# Designing a minibinder against a CBS domain-containing protein

How can a small protein hold on to a surface whose side chains offer little to grip? The target is a CBS domain-containing protein from Thalassiosirophycidae, and the site is largely helical, with small alanines lying among larger nonpolar residues and a scattering of charged and polar groups. A binder has to fit that relief while paying for any water it strips from the polar atoms. All structures and outcomes described here come from a structural model, so they are plausible predictions that no experiment has verified.

Target sequence: MLVSGFMIPYDKVLKCEASSTVDEVLNLMTDWKVSCLVIVLDNKPTGIITKTDMCWCYRNKVPLDSQVGDIMPWTAGIKKVGCNVDRDSAAKFFEKNKVHHAVVVDDHDAPVGLISAMDIATEVAKDARAWPWNRSETGRVVPIH

Starting binder, 76 residues: GMSAKELKEFFENYGKYMSKKELIELMIETVEQILKRILSEEEAKKRVKFYKKAAKKMTKEQLKELLRFLLFILNN

Here is the predicted structure of the unmutated complex.
């Protein structure tokens, strides 16, 4: 299964501006019942901010009127995967880069979606017969009766 | 209960000795801890039920691979 088959389409991803405050982001997460947002600057994705990041802000006494675009680490760099990457390769990408979210891009580097590590885990639980960590590079799927 | 780090260390040290039933129990606790961070209680309950059903249909090796990935999620 390609990531394009289970990604959240980019037009349905909740976004905030880099100039958005911590308080505004908290309200968006609460009002829309989402655990993450994509941060945009000049209409380009520049970061991903999560509920865990909000907990970090609280513990470190970050003021509520702080702009999210100025705060590390969620703005250090956004990770991208191609829309034609398969589920298995996306799982390895998340582990290698120690990230939980990635923007899906097309062949022109345009954002087309968002995927999470938990979405991959859900897809594996739906069809574990093709789970990637039992494959070599020469590729055999372990048969399930 | 066990912390996120303790769950990972327990699996790394003892996972090869665990029964399928024990692996399922560890996976469910791992999923519960992840989902409490990101979902409402109602939505979390639905997803936990899904993982319980799916786990019963998996082999021990499939459970270990999924659990390893879930522990990565929980701890990173």
């Amino acid at each position: 299964m390609l990531v394009s088959g289970f990604m959240i389409p980019y037009d349905k991803v909740l976004k905030c501006e880099a100039s958005s405050t911590v308080d505004e982001v908290l309200n968006l997460m609460t009002d829309w019942k989402v655990s993450c947002l994509v941060i945009v600057l000049d209409n380009k994705p520049t970061g991903i901010i999560t509920k865990t990041d909000m907990c970090w802000c609280y513990r470190n006494k970050v003021p509520l009127d702080s702009q999210v675009g100025d705060i590390m680490p969620w703005t250090a760099g956004i990770k991208k995967v191609g829309c034609n990457v398969d589920r298995d390769s996306a799982a390895k990408f998340f582990e290698k880069n120690k990230v939980h979210h990635a923007v899906v891009v097309d062949d022109h580097d345009a954002p087309v979606g968002l995927i999470s590590a938990m979405d991959i885990a859900t897809e594996v639980a739906k069809d574990a017969r093709a789970w990637p960590w039992n494959r070599s590079e020469t590729g055999r799927v372990v048969p399930i009766h | 209960g066990m912390s996120a780090k303790e769950l990972k260390e327990f699996f790394e040290n003892y996972g090869k000795y665990m029964s399928k039933k024990e692996l399922i129990e560890l996976m469910i606790e791992t999923v519960e801890q992840i989902l409490k961070r990101i979902l409402s209680e109602e939505e979390a309950k639905k997803r936990v039920k899904f993982y319980k059903k799916a786990a019963k249909k998996m082999t021990k090796e499939q459970l270990k691979e999924l659990l390893r990935f879930l522990l990565f999620i929980l701890n990173n």

Each round alters the incumbent, meaning the best design so far, and is judged against it. Changes are always in the binder.

## Round 1: Ile38Val

Ile38 sits in a binder loop and rests against the target's Ser35. Ile38Val is predicted to strongly disfavor binding, and the starting design remains the incumbent.

The model cannot place the variant with confidence. Valine is only one carbon shorter, so reach may matter here, though this small contact hardly explains so large a loss.

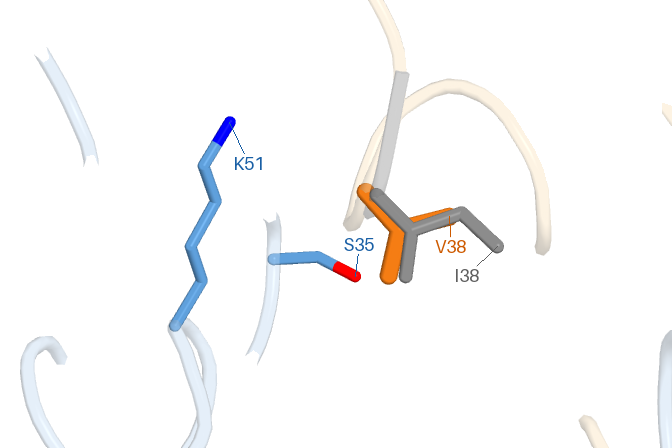
Ile38Val overlaid on the earlier pose near target Ser35 and Lys51, with the old side chain gray, the new one orange and target residues blue. The close-ups each come from a single predicted structure, whose polar contacts are dashed; a bond that most other predictions lack is treated as absent in the text.

## Round 2: Arg68Gly and Phe72Tyr

On binder helix 4, Arg68 forms a salt bridge with the target's Glu95, and Phe72 lies against its Phe94, Glu95, Lys98 and His100. The sequence containing both changes is predicted to bind much more loosely and is dropped.

No reliable pose emerges. Glycine removes the charge pair and tends to destabilize helices, while tyrosine adds a hydroxyl that needs room and a partner. Either could be responsible.

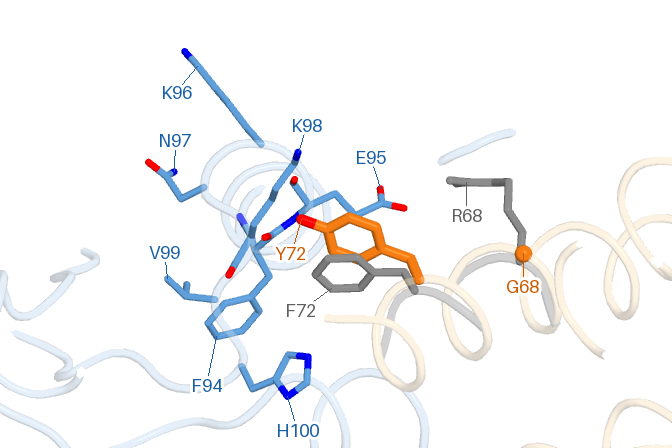
Phe72Tyr and Arg68Gly overlaid on the earlier pose, beside the target stretch from Phe94 to His100.

## Round 3: Tyr51Gln

Tyr51, on binder helix 3, touches the target's Met118 and Ala125 and hydrogen bonds to Thr122, including its backbone. Of the incumbent and the Tyr51Gln variant, the better predicted binder is the incumbent, by far.

The variant's placement is uncertain. Glutamine can still form hydrogen bonds, which suggests that what it lacks is the ring's broad nonpolar face.

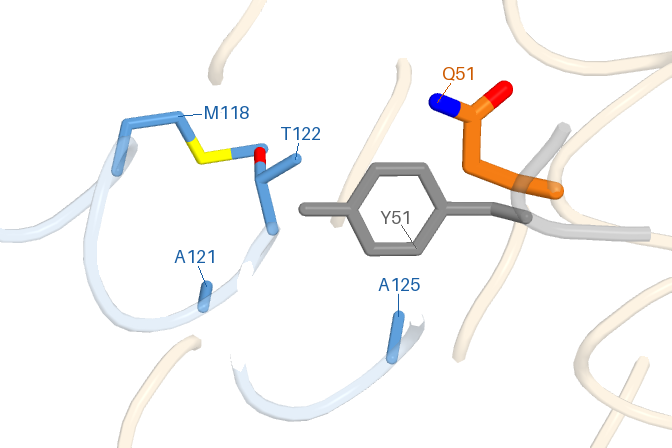
Tyr51Gln overlaid on the earlier pose, with target Met118, Ala121, Thr122 and Ala125.

## Round 4: Phe50Gly and Glu65Leu

Phe50, on helix 3, covers the target's Thr122, Ala125 and Lys126, while Glu65, on helix 4, has no lasting contact. Given these changes, predicted binding drops, and the incumbent stays.

Gly50 makes no persistent contact, and Leu65 reaches the target's Trp131. Losing the ring probably costs more than the leucine returns, but the effects are not separated.

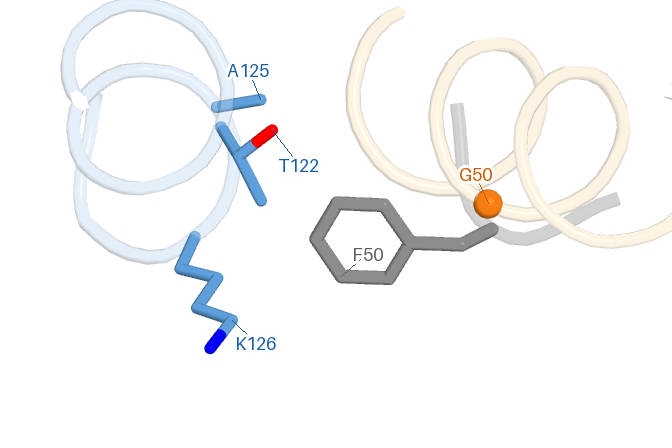
Phe50Gly, with target Thr122, Ala125 and Lys126.

## Round 5: Ala54Thr and Gln62Asp

Ala54, on helix 3, meets the target's Ala125, while Gln62, on helix 4, has no regular partner. The predicted result is a large loss relative to the incumbent, so neither change is kept.

The model finds no convincing arrangement. Branched threonine may crowd a close alanine-to-alanine fit, though the shorter, charged aspartate could also be at fault.

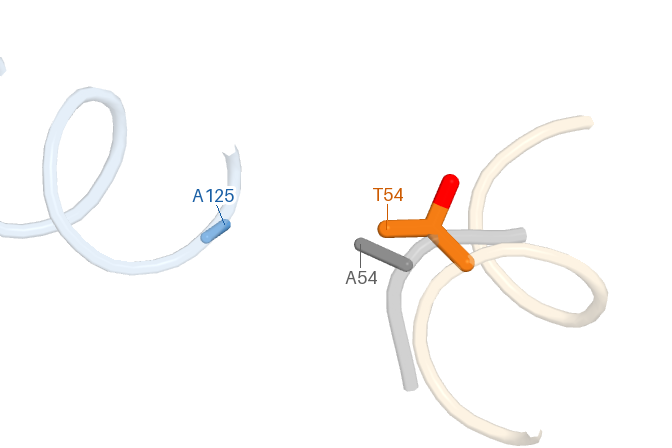
Ala54Thr overlaid on the earlier pose, opposite target Ala125.

## Round 6: Phe50Gly and Ile73Asn

Phe50 again starts against the target's Thr122, Ala125 and Lys126. Ile73, on helix 4, touches target Ala117 and Met118, and its backbone hydrogen bonds to His100. In the model, the variant behaves as a severely compromised binder and is set aside.

It has no dependable pose. Phe50Gly did less harm alongside Glu65Leu, hinting that polar asparagine suits this nonpolar patch poorly, although the absence of Leu65 could also matter.

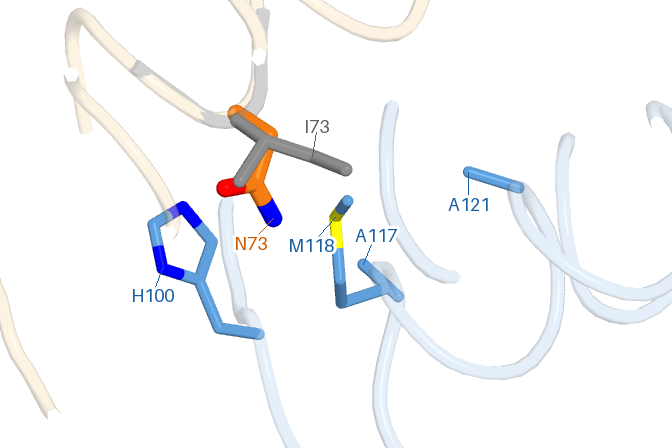
Ile73Asn overlaid on the earlier pose, with target His100, Ala117, Met118 and Ala121.

## Round 7: Tyr51His and Phe72His

Tyr51 faces the target's Met118, Thr122 and Ala125, and Phe72 lies by its Phe94, Glu95, Lys98 and His100. Together, these changes are expected to strongly disfavor binding, leaving the incumbent in place.

The model cannot settle on a complex. Histidine is aromatic but smaller and more polar, so a ring alone seems insufficient at one or both positions.

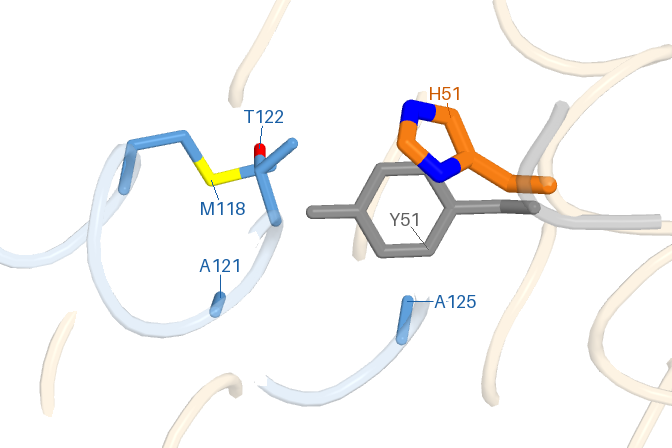
Tyr51His overlaid on the earlier pose, with target Met118, Ala121, Thr122 and Ala125.

## Round 8: Lys64Arg and Glu65Trp

Neither Lys64 nor Glu65, both on helix 4, makes sustained contact with the target. The sequence containing these changes is predicted to bind more tightly and becomes the incumbent.

Trp65 lies against the target's Ala91 and Val124, while Arg64 remains unengaged. Binder Phe50 also gains target Arg129, and binder Phe72 loses His100. Covering nonpolar surface with the large indole is a plausible explanation, though tryptophan is not tested alone.

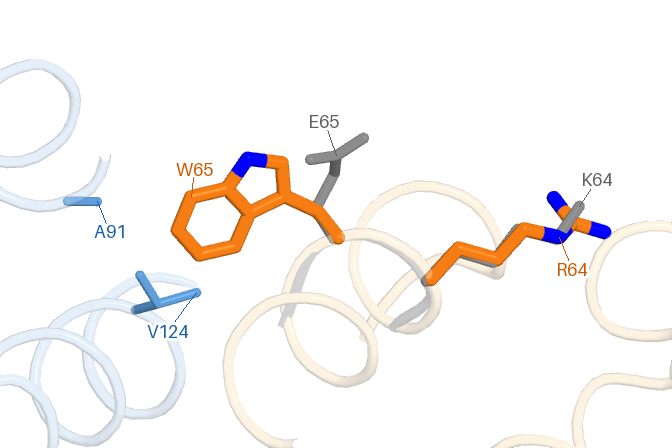
Glu65Trp and Lys64Arg, with the old binder overlaid on the new pose near target Ala91 and Val124.

## Round 9: Ile34Ser and Met58Trp

Ile34, on helix 2, touches the target's Met118, and Met58, in a loop, touches its Ala128. Between incumbent and variant, the prediction heavily favors the incumbent, which stays.

Ser34 loses hold of Met118, which binder Leu35 now meets. Trp58 reaches target Ala125 and Trp131, while the binder's Ala54 loses Ala125 and its Phe50 loses Arg129. Other contacts appear, but apparently cannot offset a lost nonpolar side chain, a disturbed helix 3, or both.

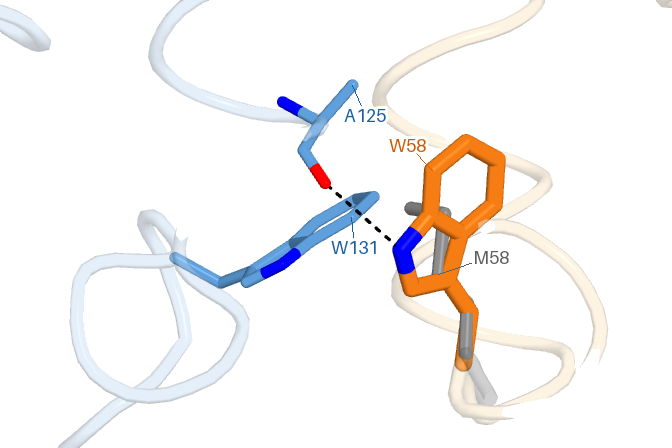
Met58Trp, with the old binder overlaid on the new pose near target Ala125 and Trp131.

## Round 10: Ile73Val and Asn76Val

Ile73 contacts the target's Ala117 and Met118 and makes its backbone hydrogen bond to His100. The terminal Asn76 only grazes target Lys98 and His100. With both changes, predicted binding falls sharply, and they are discarded.

The binder shifts. Val73 touches Ala117, Met118 and Ala121 but lacks the hydrogen bond, and Val76 meets His100. Binder Met27 and Val31 reach target Trp131, while binder Phe50 leaves Ala125, Lys126 and Arg129. These small changes seem to favor a different, poorer seating.

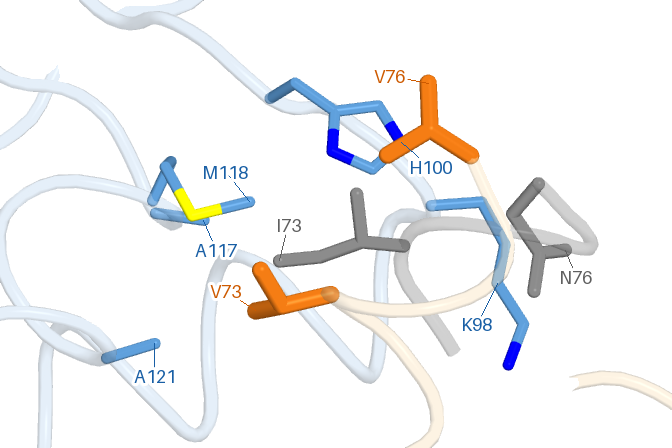
Ile73Val and Asn76Val, with target Lys98, His100, Ala117, Met118 and Ala121.

## Round 11: Gln62Asn

In the incumbent, Gln62 just brushes the target's Ala128. For Gln62Asn, the computed result is a large loss of binding, and glutamine stays.

No trustworthy pose is found, and so faint a contact does not explain why. Asparagine, like the aspartate of round 5, is shorter and less favorable within a helix, so the binder's own structure may be involved.

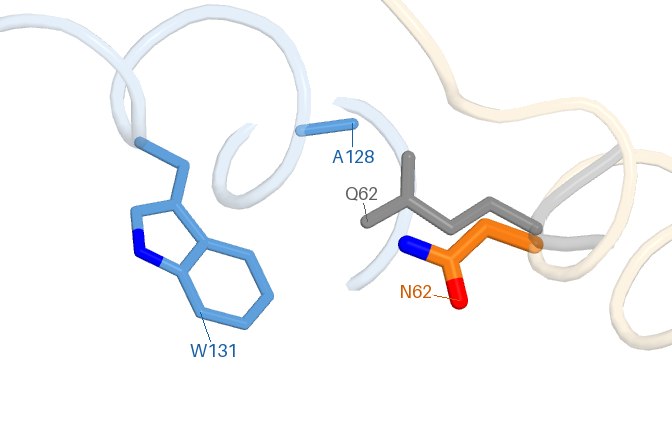
Gln62Asn overlaid on the earlier pose, near target Ala128 and Trp131.

## Round 12: Ala54Tyr and Phe72Gln

Ala54 now touches the target's Ala125 and Arg129, and Phe72 its Phe94, Glu95 and Lys98. The variant is modelled as a much weaker binder and is not kept.

Tyr54 meets Ala125 and Lys126. Gln72 touches Glu95 and hydrogen bonds to its backbone, but gives up Phe94 and Lys98. Despite some gains elsewhere, binder Phe50 loses Ala125 and Arg129, and binder Met58 loses Ala128. Crowding at position 54 and the missing ring at 72 are both plausible causes.

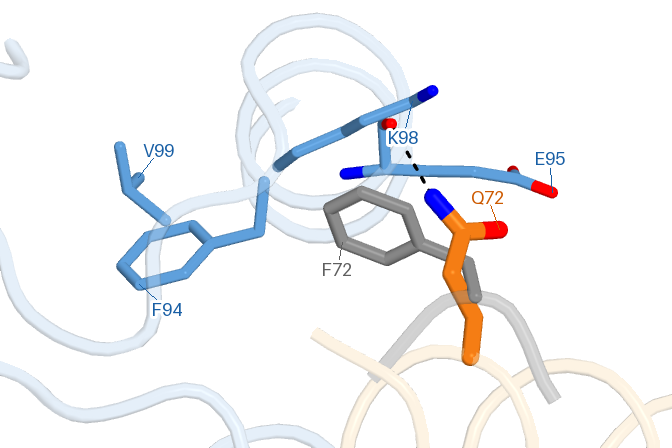
Phe72Gln, with target Phe94, Glu95, Lys98 and Val99.

## Round 13: Ile38Tyr and Lys53Glu

Ile38 at this point only skims the target's Lys51 and Thr52. Lys53, on helix 3, sits near the target's Arg129, which is also positive. The pair is predicted to favor binding, and the variant becomes the incumbent.

Tyr38 rests on target Ser35, and its backbone hydrogen bonds to target Lys51. Binder Tyr51 gains target Ala121. Glu53 finds no stable partner but removes the like-charge pairing. Longer reach at position 38 would fit round 1, yet reduced repulsion could equally explain the gain.

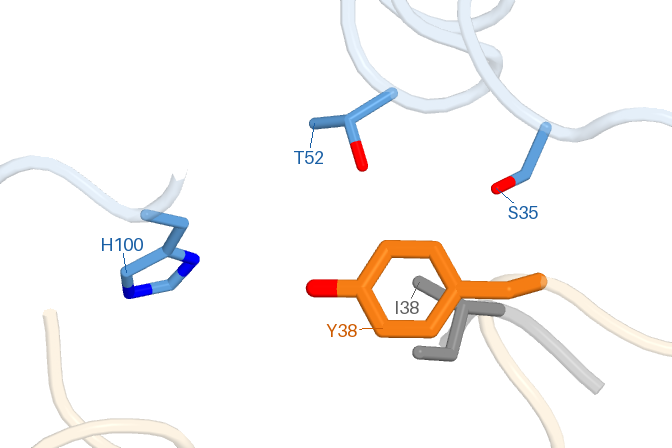
Ile38Tyr, with target Ser35, Thr52 and His100.

## Round 14: Tyr51His and Phe69Ala

Tyr51 touches the target's Met118, Ala121 and Ala125 and hydrogen bonds to Thr122. Phe69, on helix 4, spans target Ala91, Glu95, Ala117, Ile120 and Ala121. The sequence containing both changes is expected to bind far more loosely, so the incumbent stands.

The variant cannot be positioned reliably. Alanine probably leaves a cavity where the ring was, while histidine offers less nonpolar surface. Their shares of the loss are unknown.

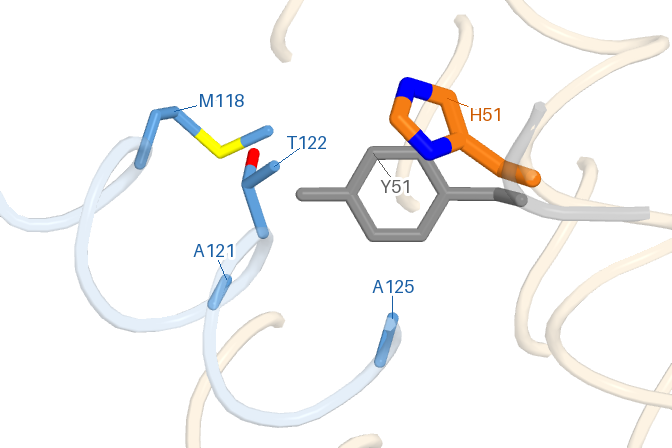
Tyr51His overlaid on the incumbent's pose, with target Met118, Ala121, Thr122 and Ala125.

## Round 15: Tyr51Phe

This change removes only the hydroxyl of Tyr51, the residue that hydrogen bonds to the target's Thr122 and contacts Met118, Ala121 and Ala125. Of the two designs, the better predicted binder is the variant, which takes over as incumbent.

Phe51 keeps the nonpolar contacts and lies against Thr122 without hydrogen bonding. Those bonds may not have repaid the cost of taking the hydroxyl out of water. A preference for a nonpolar ring also fits the glutamine and histidine results.

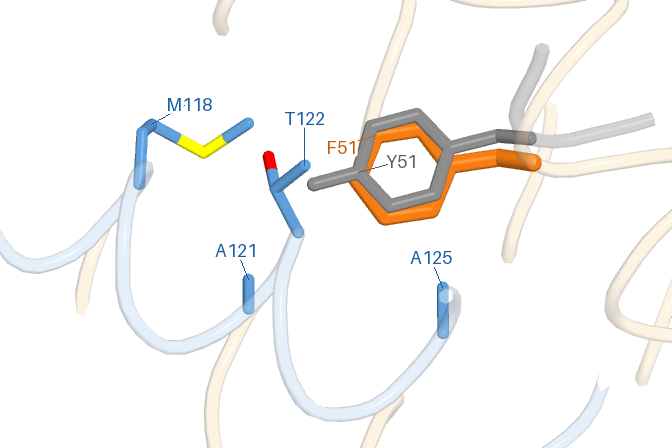
Tyr51Phe, with target Met118, Ala121, Thr122 and Ala125.

## Round 16: Trp65Ile and Asn76Glu

Trp65 covers the target's Ala91 and Val124, while Asn76 lightly touches its Lys98 and His100. Given these changes, predicted binding declines, and the incumbent is retained.

Ile65 makes no lasting contact, Glu76 stays marginal, and binder Phe50 and Ala54 both lose target Arg129. Leu65 also missed Ala91 and Val124, suggesting that the indole's size matters, although neither smaller residue is tested alone.

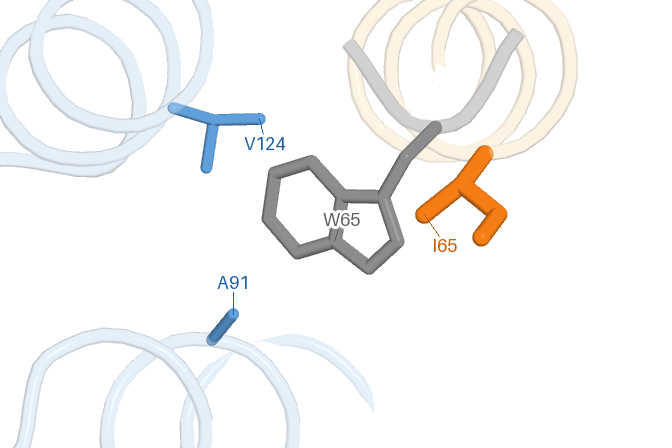
Trp65Ile, with target Ala91 and Val124.

## Round 17: Ala54Met

Ala54 sits against the target's Ala125 and Arg129. For Ala54Met, the predicted result is a loss of binding relative to the incumbent, so alanine stays.

Met54 keeps Ala125, but both it and binder Phe50 lose Arg129. A larger side chain probably hinders the close approach of helix 3, consistent with the threonine and tyrosine variants.

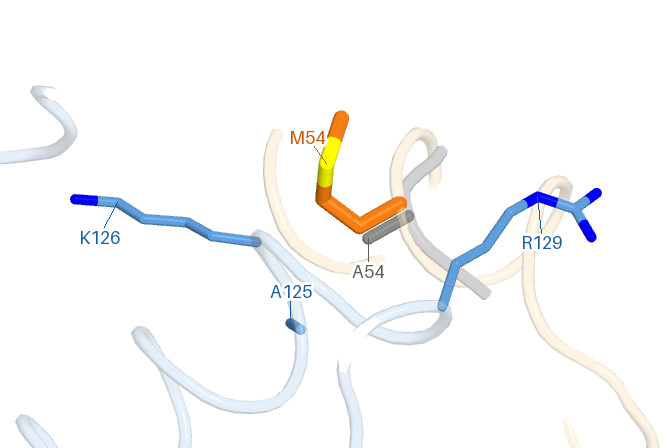
Ala54Met, with target Ala125, Lys126 and Arg129.

## The final design

The best design overall comes from round 15 and carries Ile38Tyr, Tyr51Phe, Lys53Glu, Lys64Arg and Glu65Trp. It is predicted to bind far better than the starting design, with a confidently modelled interface. In that model, binder Phe72 again touches target His100, while the Tyr38 hydrogen bond of round 13 is not evident.

Final sequence: GMSAKELKEFFENYGKYMSKKELIELMIETVEQILKRYLSEEEAKKRVKFFKEAAKKMTKEQLRWLLRFLLFILNN

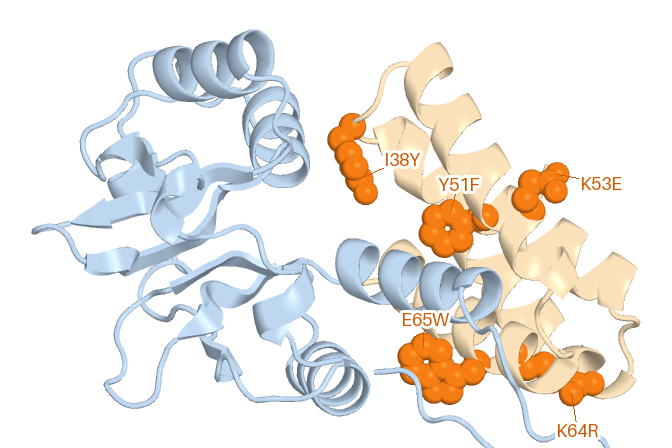
The whole final complex, with the target pale blue, the binder pale orange and side chains that differ from the start as orange spheres.

## What this target wants from a binder

The predictions favor broad nonpolar coverage of the target helix running from Ala117 to Arg129. On binder helix 3, that means phenylalanines at 50 and 51 and a small alanine at 54, opposite target Ala125. The preferences at 51 and 54 have support from single changes.

On binder helix 4, the favored design places Trp65 over target Ala91 and Val124, Phe69 by Ala117 and Ile120, and Phe72 by Phe94. Binder Ile34, Leu70 and Ile73 surround target Met118, with Leu66 and Met58 extending the nonpolar surface. The polar links are binder Arg68 to target Glu95 and the Ile73 backbone to target His100. Tyr38 reaches target Ser35, and Glu53 avoids placing a positive charge near target Arg129. Most of these assignments rest on paired changes or contacts alone, so they are less certain.

The predictions argue against shortening positions 38 or 62, enlarging position 54, and replacing the interface's nonpolar side chains with small or polar ones, even when the replacement offers a hydrogen bond.